A single aspartate, the only acidic side chain where these designs met their target, stood among methionines, leucines and aromatic rings. The target was TusB, a subunit of the sulfurtransferase complex, from Candidatus Methylospira mobilis; the binder was a nanobody. All structures here are computed models, and every verdict on binding was inferred from them, not measured.

Target sequence (TusB): MSTLHLLSQPQALEACLSRAEEGDVVLILGAGALVCRHPEKCATRINLQWRVMRDALEMHGITEARLPHSLQCIDYAAFVDLAAAASRCLSWF

Starting nanobody, the first baseline: QVQLQESGGGLVQPGGSLRLSCAASGSTFNIVLVGWYRQPPGKQREWVATIIINGRKIYADSVKGRFAISRDNAKNTVYLQMNDLKPEDTAVYYCNAINPWSDSWGQGTQVTVSS

Computed backbone of the complex, before any changes:
Amino acid sequence: MSTLHLLSQPQALEACLSRAEEGDVVLILGAGALVCRHPEKCATRINLQWRVMRDALEMHGITEARLPHSLQCIDYAAFVDLAAAASRCLSWF
Amino acid sequence: QVQLQESGGGLVQPGGSLRLSCAASGSTFNIVLVGWYRQPPGKQREWVATIIINGRKIYADSVKGRFAISRDNAKNTVYLQMNDLKPEDTAVYYCNAINPWSDSWGQGTQVTVSS
Repeated sequence: MSTLHLLSQPQALEACLSRAEEGDVVLILGAGALVCRHPEKCATRINLQWRVMRDALEMHGITEARLPHSLQCIDYAAFVDLAAAASRCLSWF
Repeated sequence: QVQLQESGGGLVQPGGSLRLSCAASGSTFNIVLVGWYRQPPGKQREWVATIIINGRKIYADSVKGRFAISRDNAKNTVYLQMNDLKPEDTAVYYCNAINPWSDSWGQGTQVTVSS
């Protein structure tokens, strides 16, 4: 059973990480993409699956190629697939 | 931008029922999912149920079998049917809509279950 964590604001990162468990997915969207300007905080939890919306990176001027390999950039269709497969979806704001 | 308005809360006795509504307006086309959350008195907001654009519905264990989430696309409204209500269901209930760029929250509606 895995949880999809929806991180839409950068200030909610610590709360999200305090609840996230091994194998959970953290999807970064909206203003949450500002976390990607300092991706080292994501690296502290190597047991999580990290995803970021391409649209969110574009909206905030963040270059996909400069992200660590562990932080996978995804599109709308992949977002729908993640949500459809999750056992829980938790929004962090 | 998406605007959300919750309604349907109120005072109900244990074992009773309420139906909450979450009406969405604005740019609703790209919403991937709508979730219901609740904040009990003095506690953190907790997830209750989610409906995904593909129609899949998921529930927190504490409400499974008692609550049912549904969607009326013609009215841009998501519902939470709450049956067999218990005092621990007392909370402010919020809906949350997620699209690829942002999230939206309503102002909340109070549900009080008391004998």

The aspartate is D55. Near it lay M53, M59 and G30 of the target, faced by the binder's third loop, CDR3. The second loop, CDR2, ran along the target's small residues A83 to S87, while V32 in CDR1 met Y76, F79 and V80. Binder numbers simply count along the chain and follow no antibody scheme.

### Round 1: I98V

The first substitution shortened a hydrophobic side chain in CDR3. Next to the baseline, the I98V variant was predicted to bind the target better, and it became the new baseline. I98 had rested against the target's L6 and F79, and V98 kept both contacts. The visible gain was next door, where the binder's W101 now hydrogen-bonded to D55 and lay against it. The smaller valine may have let the loop settle more favorably, though this is an inference.

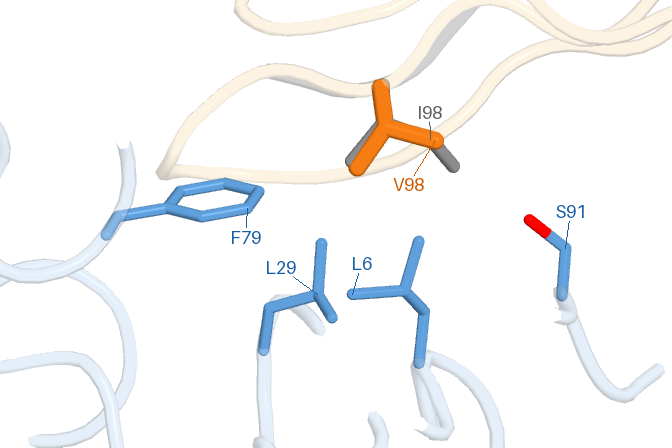
Close-up of I98V, with the old side chain in gray, the new one in orange and target residues L6, L29, F79 and S91 in blue. These views use one predicted model apiece and draw its polar contacts as dashes; the text goes by what most predictions agree on, which may be fewer bonds.

### Round 2: V98I+W101N

This round restored isoleucine at 98 and put asparagine in place of W101, also in CDR3. The pair could be thought of as a downgrade to predicted binding, and the baseline stayed. I98 still touched L6 and F79. W101 had shared a backbone hydrogen bond with G30, bonded to D55 and covered D55 and M59; N101 kept only M59. Asparagine is small and not aromatic, so lost coverage probably contributed, but the two substitutions were not separated.

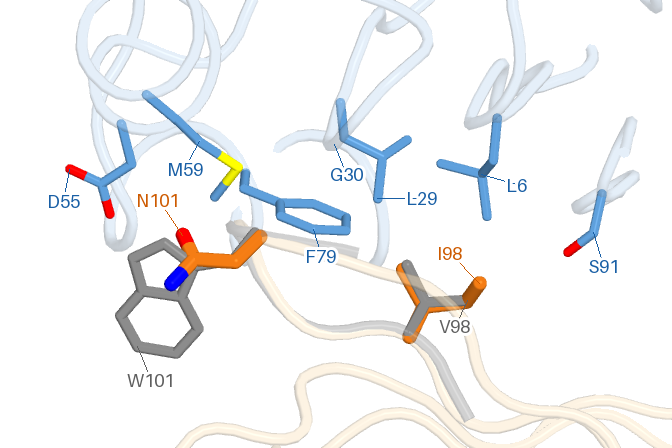
Close-up of W101N and V98I, with target residues L6, L29, G30, D55, M59, F79 and S91.

### Round 3: N96L

Here a polar residue at the start of CDR3 became a greasy one. For the N96L variant, binding was expected to be far weaker than the baseline's, so the substitution was dropped. N96 had hydrogen-bonded to the target's S91, whereas L96 only grazed it. Contacts from L33 to C89 and from W105 to S91 vanished as well. The likely reason is that leucine's side chain cannot hydrogen-bond, leaving the serine without its partner.

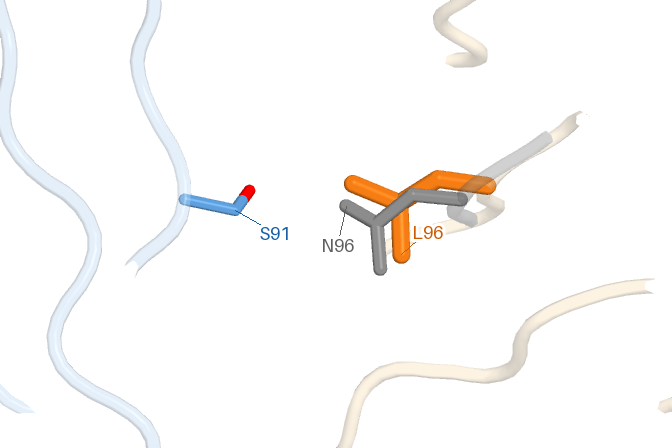
Close-up of N96L, with target residue S91.

### Round 4: N30V+S102Y

One substitution fell in CDR1 (N30V) and the other in CDR3 (S102Y). Next to the baseline, the double variant was predicted to bind the target worse, and it was not kept. Neither position had offered much: N30 brushed Y76, as V30 did, and S102 had slight contact with L29 and G30, of which Y102 kept only L29. The clearer change was that P100 no longer touched M53. The larger tyrosine may have disturbed its neighbors in the loop, but the model cannot assign the loss to either substitution.

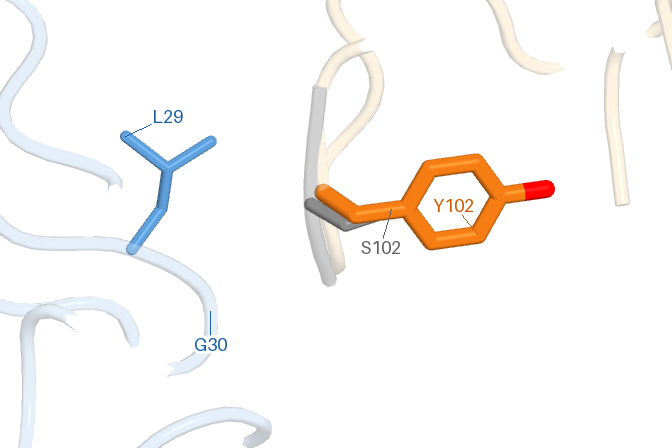
Close-up of S102Y, with target residues L29 and G30.

### Round 5: R56W

In CDR2, a charged arginine gave way to a large aromatic residue. R56W could be thought of as a severe downgrade to predicted binding, and the baseline was unchanged. The side chain of R56 had hydrogen-bonded to the backbone of A84 and A86 while lying against A84. W56 kept the contact with A84 but neither bond. W47 gained a bond to the backbone of C89, while L33 lost its contact with C89 and W101 its bond to D55. Tryptophan has far less hydrogen-bonding capacity than arginine, which probably mattered along this stretch of exposed backbone.

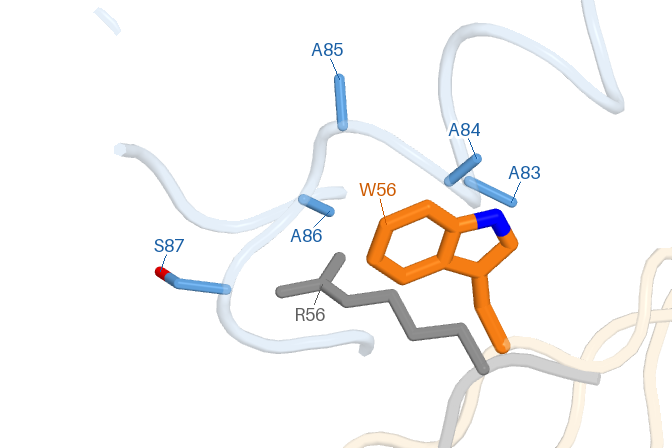
Close-up of R56W, with target residues A83, A84, A85, A86 and S87.

### Round 6: I53L+S102P

This round paired a change in CDR2 (I53L) with one in CDR3 (S102P). For the double variant, binding was expected to be far weaker than the baseline's, and neither substitution was carried forward. I53 had sat against V80 on a target helix, and S102 had been at the edge of L29 and G30. The model placed neither new side chain reliably, so there are no new contacts to compare. Leucine matches isoleucine in size and polarity, so simple chemistry does not explain the fall, and the pair leaves its source open.

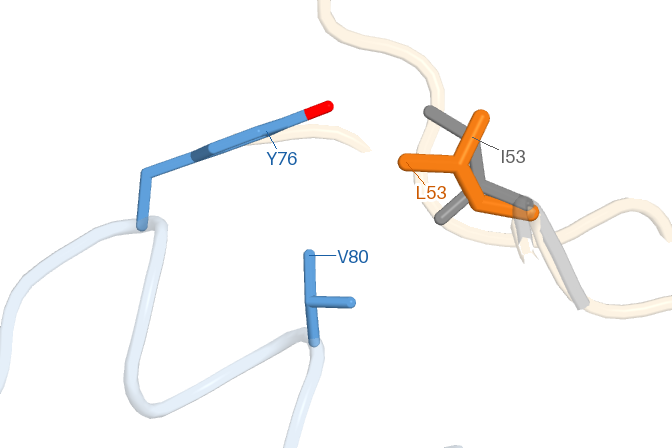
Close-up of I53L, with target residues Y76 and V80.

### Round 7: V32L

V32, in CDR1, was exchanged for the slightly longer leucine. Next to the baseline, the V32L variant was predicted to bind the target far worse, and V32 stayed. The valine had nestled among Y76, F79 and V80, a hydrophobic patch on the target's helix. No trustworthy position emerged for L32. Since polarity hardly changed, size is the likelier problem: the extra length may not have fitted there.

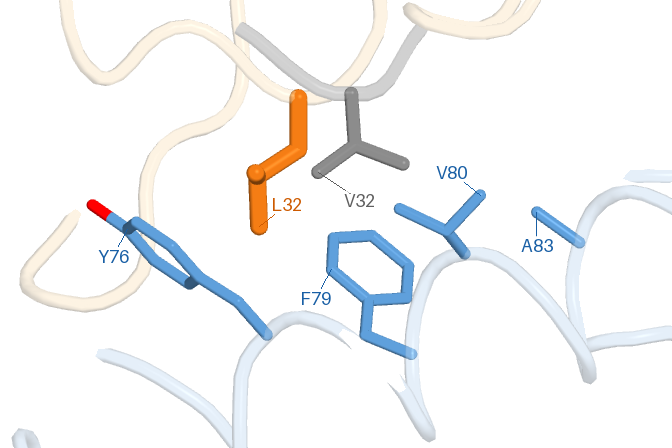
Close-up of V32L, with target residues Y76, F79, V80 and A83.

### Round 8: I52P

Proline replaced isoleucine at position 52, in CDR2. I52P could be thought of as a downgrade to predicted binding, so the baseline kept I52. Both side chains touched A83. Around them, W47 gained a hydrogen bond to the backbone of C89, T50 reached C89 and N54 reached A84, while L33 lost C89 and P100 lost M53. Contacts were therefore traded rather than simply lost, and they do not clearly explain the result. Proline's rigid ring may have shifted the loop.

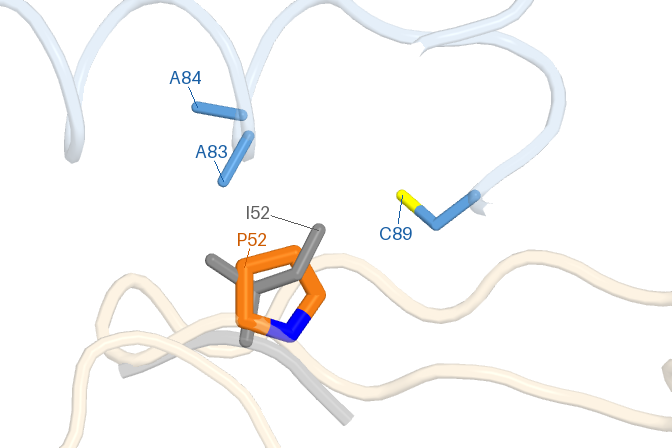
Close-up of I52P, with target residues A83, A84 and C89.

### Round 9: I58Y

I58, at the far end of CDR2, became tyrosine. For the I58Y variant, binding was expected to be weaker than the baseline's, and the substitution was set aside. I58 had touched only S87 of the target. Y58 touched S87 and A86, and its side chain hydrogen-bonded to the backbone of A84 and A86. Against that, R56 lost its own bond to the backbone of A86. On contacts alone the swap looked favorable, so the drop is not well explained; the bulk of the ring may have carried a cost.

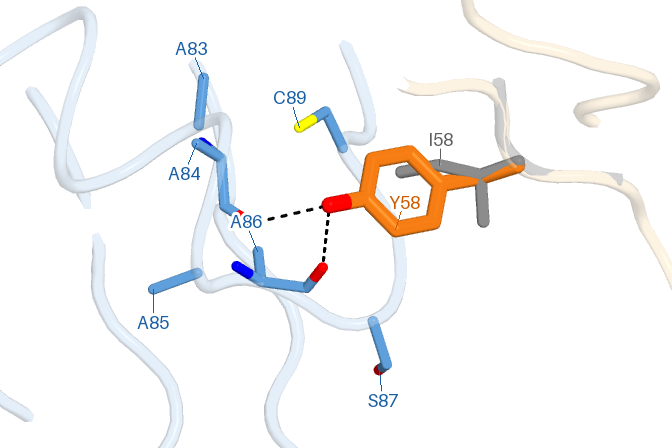
Close-up of I58Y, with target residues A83, A84, A85, A86, S87 and C89.

### Round 10: I53P

Position 53 in CDR2 was changed again, this time alone and to proline. Next to the baseline, the I53P variant was predicted to bind the target far worse, and I53 remained. The isoleucine's contact with V80 had no dependable replacement, because the model could not settle P53. Proline is smaller and more rigid than isoleucine, and probably covered V80 less well.

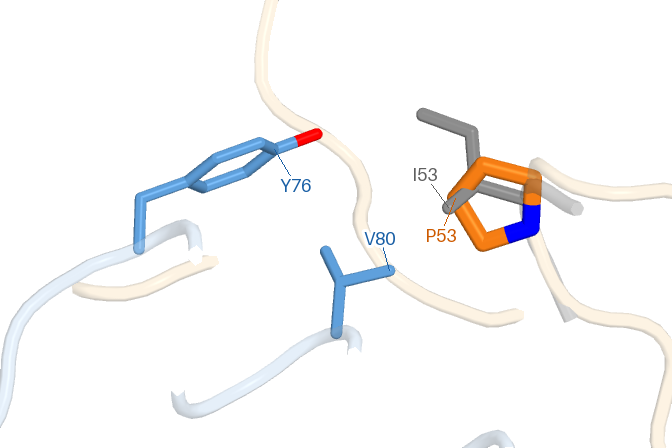
Close-up of I53P, with target residues Y76 and V80.

### Round 11: N96S

N96 in CDR3 was swapped for serine, which is also polar but shorter. N96S could be thought of as a downgrade to predicted binding, and N96 was retained. The asparagine's hydrogen bond to the target's S91 disappeared, leaving S96 in marginal contact. I52 gained a contact with A84, evidently without making up the difference. Serine can hydrogen-bond, so its shorter reach is the likely shortfall.

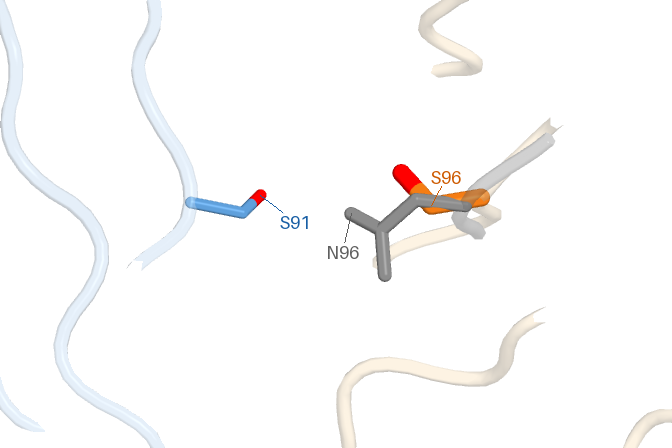
Close-up of N96S, with target residue S91.

### Round 12: R56F+W101V

Two large side chains were replaced together, R56 in CDR2 by phenylalanine and W101 in CDR3 by valine. For the double variant, binding was expected to be weaker than the baseline's, and neither change was kept. F56 still touched A84 but lost the arginine's bonds to the backbone of A84 and A86. V101 still touched D55 and M59 but lost the bonds to G30 and D55. P100 gained D55, and L33 lost C89. Phenylalanine's side chain cannot hydrogen-bond, a probable handicap at 56, though the shares of the two substitutions remain unknown.

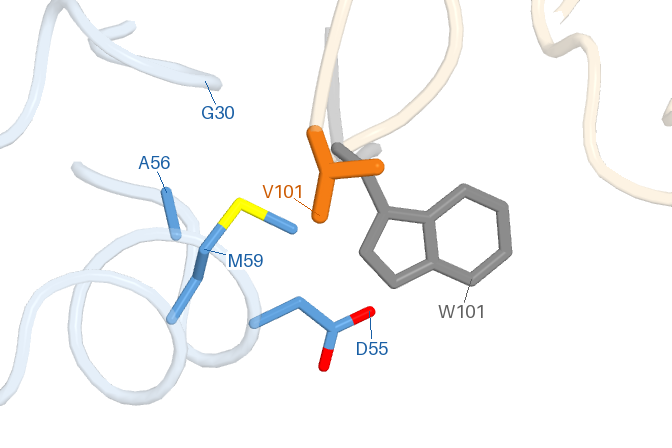
Close-up of W101V, with target residues G30, D55, A56 and M59.

### Round 13: W101Y

W101 in CDR3 was replaced by another aromatic residue, tyrosine. Next to the baseline, the W101Y variant was predicted to bind the target about equally well, so the baseline kept its tryptophan. Y101 reproduced every contact: the backbone bond with G30, the hydrogen bond to D55, and the coverage of D55 and M59. Tyrosine is smaller, but it is aromatic and can hydrogen-bond, which probably sufficed.

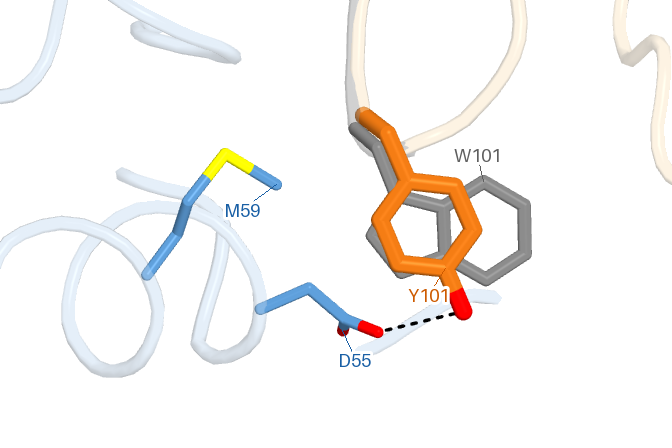
Close-up of W101Y, with target residues D55 and M59.

### Round 14: P100L

P100, beside W101 in CDR3, became leucine. P100L could be thought of as a downgrade to predicted binding, and the proline stayed. P100 had lain against both M53 and Y76 of the target; L100 held on to Y76 only. Leucine is hydrophobic and larger, so greasiness was not lacking. The lost contact with M53 is the likelier reason.

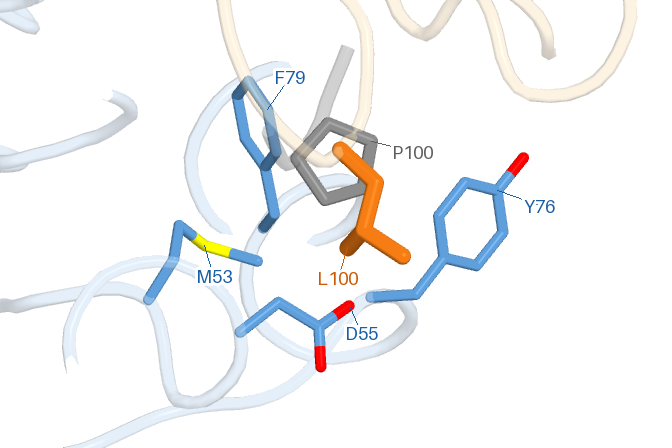
Close-up of P100L, with target residues M53, D55, Y76 and F79.

### Round 15: I58Q

Position 58 in CDR2 was revisited with glutamine, a polar and uncharged residue. For the I58Q variant, binding was expected to be stronger than the baseline's, and Q58 entered the new baseline. Where I58 had touched only S87, the side chain of Q58 hydrogen-bonded to the backbone of A83, A86 and C89 and lay against S87 and R88. Y37 gave up its bond to the backbone of C89. Glutamine's polar end probably suited this exposed backbone better than a purely hydrophobic group.

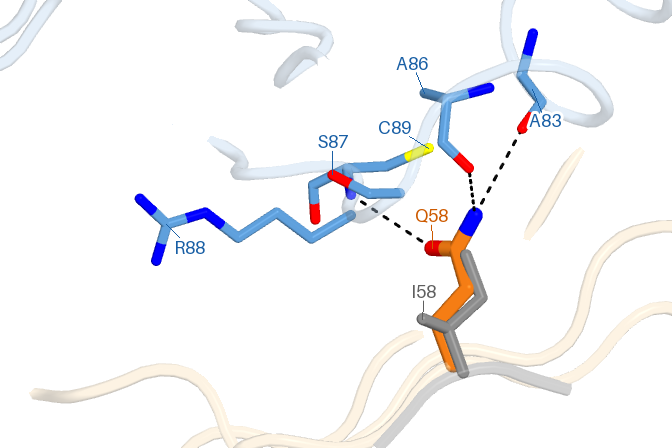
Close-up of I58Q, with target residues A83, A86, S87, R88 and C89.

### Round 16: S102Q

S102 in CDR3 was replaced by the longer glutamine. Next to the baseline, the S102Q variant was predicted to bind the target about equally well, and the baseline did not change. S102 had made slight contact with L29 and G30; Q102 grazed only L29. Y37 also lost its contact with S91. Position 102 probably sat too far out for the added length to help.

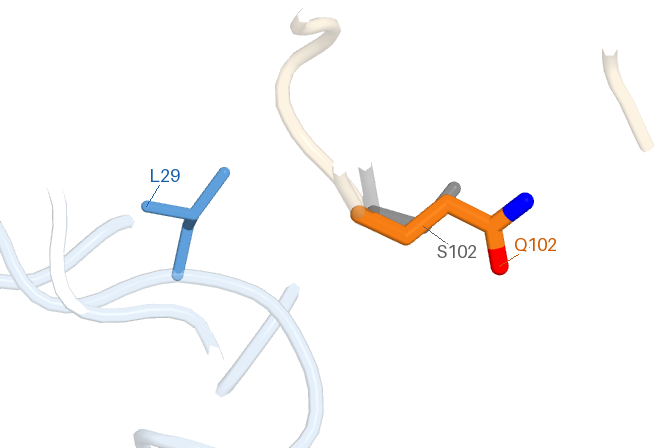
Close-up of S102Q, with target residue L29.

### Round 17: W101Y+D103A

W101Y returned, now joined by D103A, two positions further along CDR3. The pair could be thought of as an upgrade to predicted binding, and both substitutions entered the new baseline. Y101 kept the hydrogen bond to D55 and the contacts with D55 and M59. D103 had hydrogen-bonded to the target's S8, while A103 made only faint contact with S8, L29 and S91. The gain thus came despite a lost bond. Removing a charge that was costly to bury may be the reason, but D103A was never tried alone.

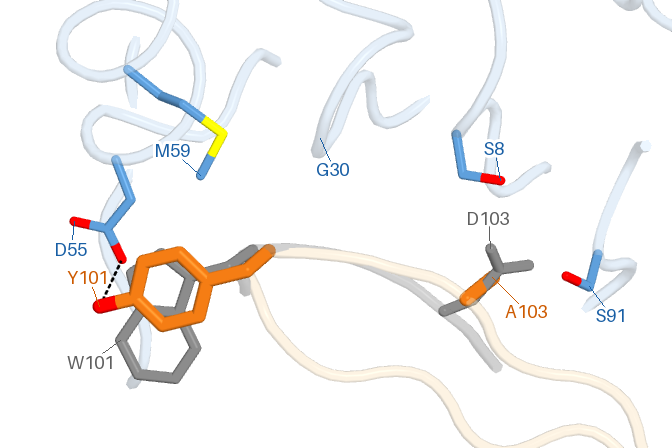
Close-up of W101Y and D103A, with target residues S8, G30, D55, M59 and S91.

### Round 18: Y101F

Y101 in CDR3 lost its hydroxyl group by becoming phenylalanine. For the Y101F variant, binding was expected to be on par with the baseline's, so Y101 was retained. The hydrogen bond to D55 went, while the contacts with D55 and M59 remained. The aromatic ring probably did most of the work here, with the bond adding little.

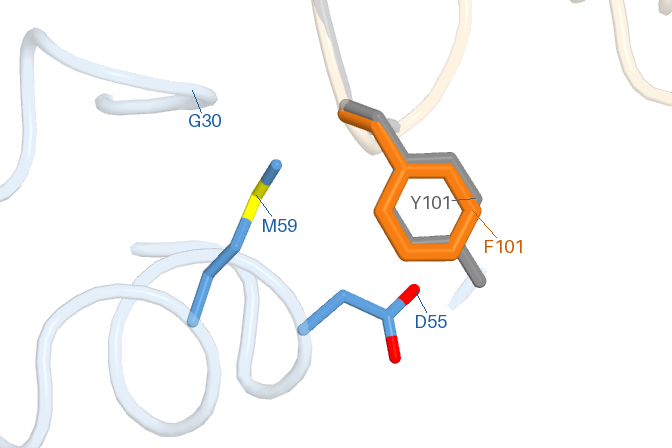
Close-up of Y101F, with target residues G30, D55 and M59.

### What the site favored

The overall best was the baseline left standing after round 17. It carried I98V, I58Q, W101Y and D103A, and its binding was predicted to be far stronger than the starting design's.

Final nanobody: QVQLQESGGGLVQPGGSLRLSCAASGSTFNIVLVGWYRQPPGKQREWVATIIINGRKQYADSVKGRFAISRDNAKNTVYLQMNDLKPEDTAVYYCNAVNPYSASWGQGTQVTVSS

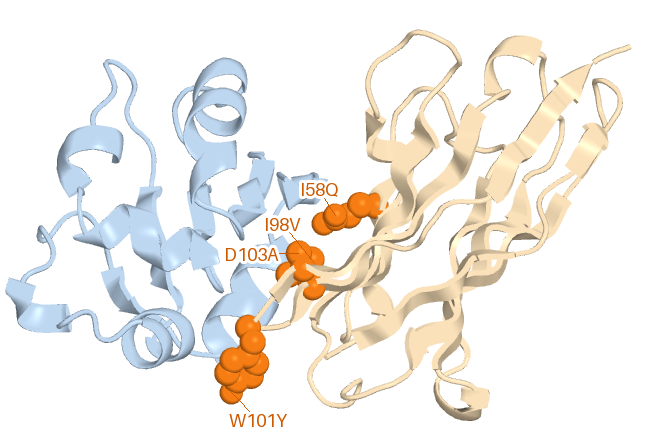
The whole final complex, with the target in pale blue, the binder in pale orange and the side chains that differ from the start as orange spheres.

The predictions favored a binder that met TusB's hydrophobic helix with compact, closely fitted side chains. They favored valine at 32, against Y76, F79 and V80, and isoleucine at 52 and 53, near A83 and V80. Leucine at 32 and proline at 52 or 53 were best avoided; leucine at 53 also fared badly, but only alongside S102P. At 98, valine was preferred to isoleucine against L6 and F79.

Along the backbone from A83 to C89, the predictions favored side chains that could hydrogen-bond: arginine at 56 and glutamine at 58. Tryptophan at 56 was costly, and phenylalanine there failed in company with W101V. Tyrosine at 58 showed that extra hydrogen bonds alone did not guarantee a gain. At 96, asparagine suited S91, where leucine lacked the polarity and serine apparently the reach.

Near D55, proline at 100 was worth keeping for its contact with M53, and an aromatic residue at 101 for M59. Tryptophan, tyrosine and phenylalanine were nearly interchangeable at 101, while asparagine and valine appeared only in weaker double variants. Alanine at 103 looked favorable, though only together with W101Y. Position 102 offered little: glutamine was neutral, and the tyrosine and proline variants were confounded by their partners.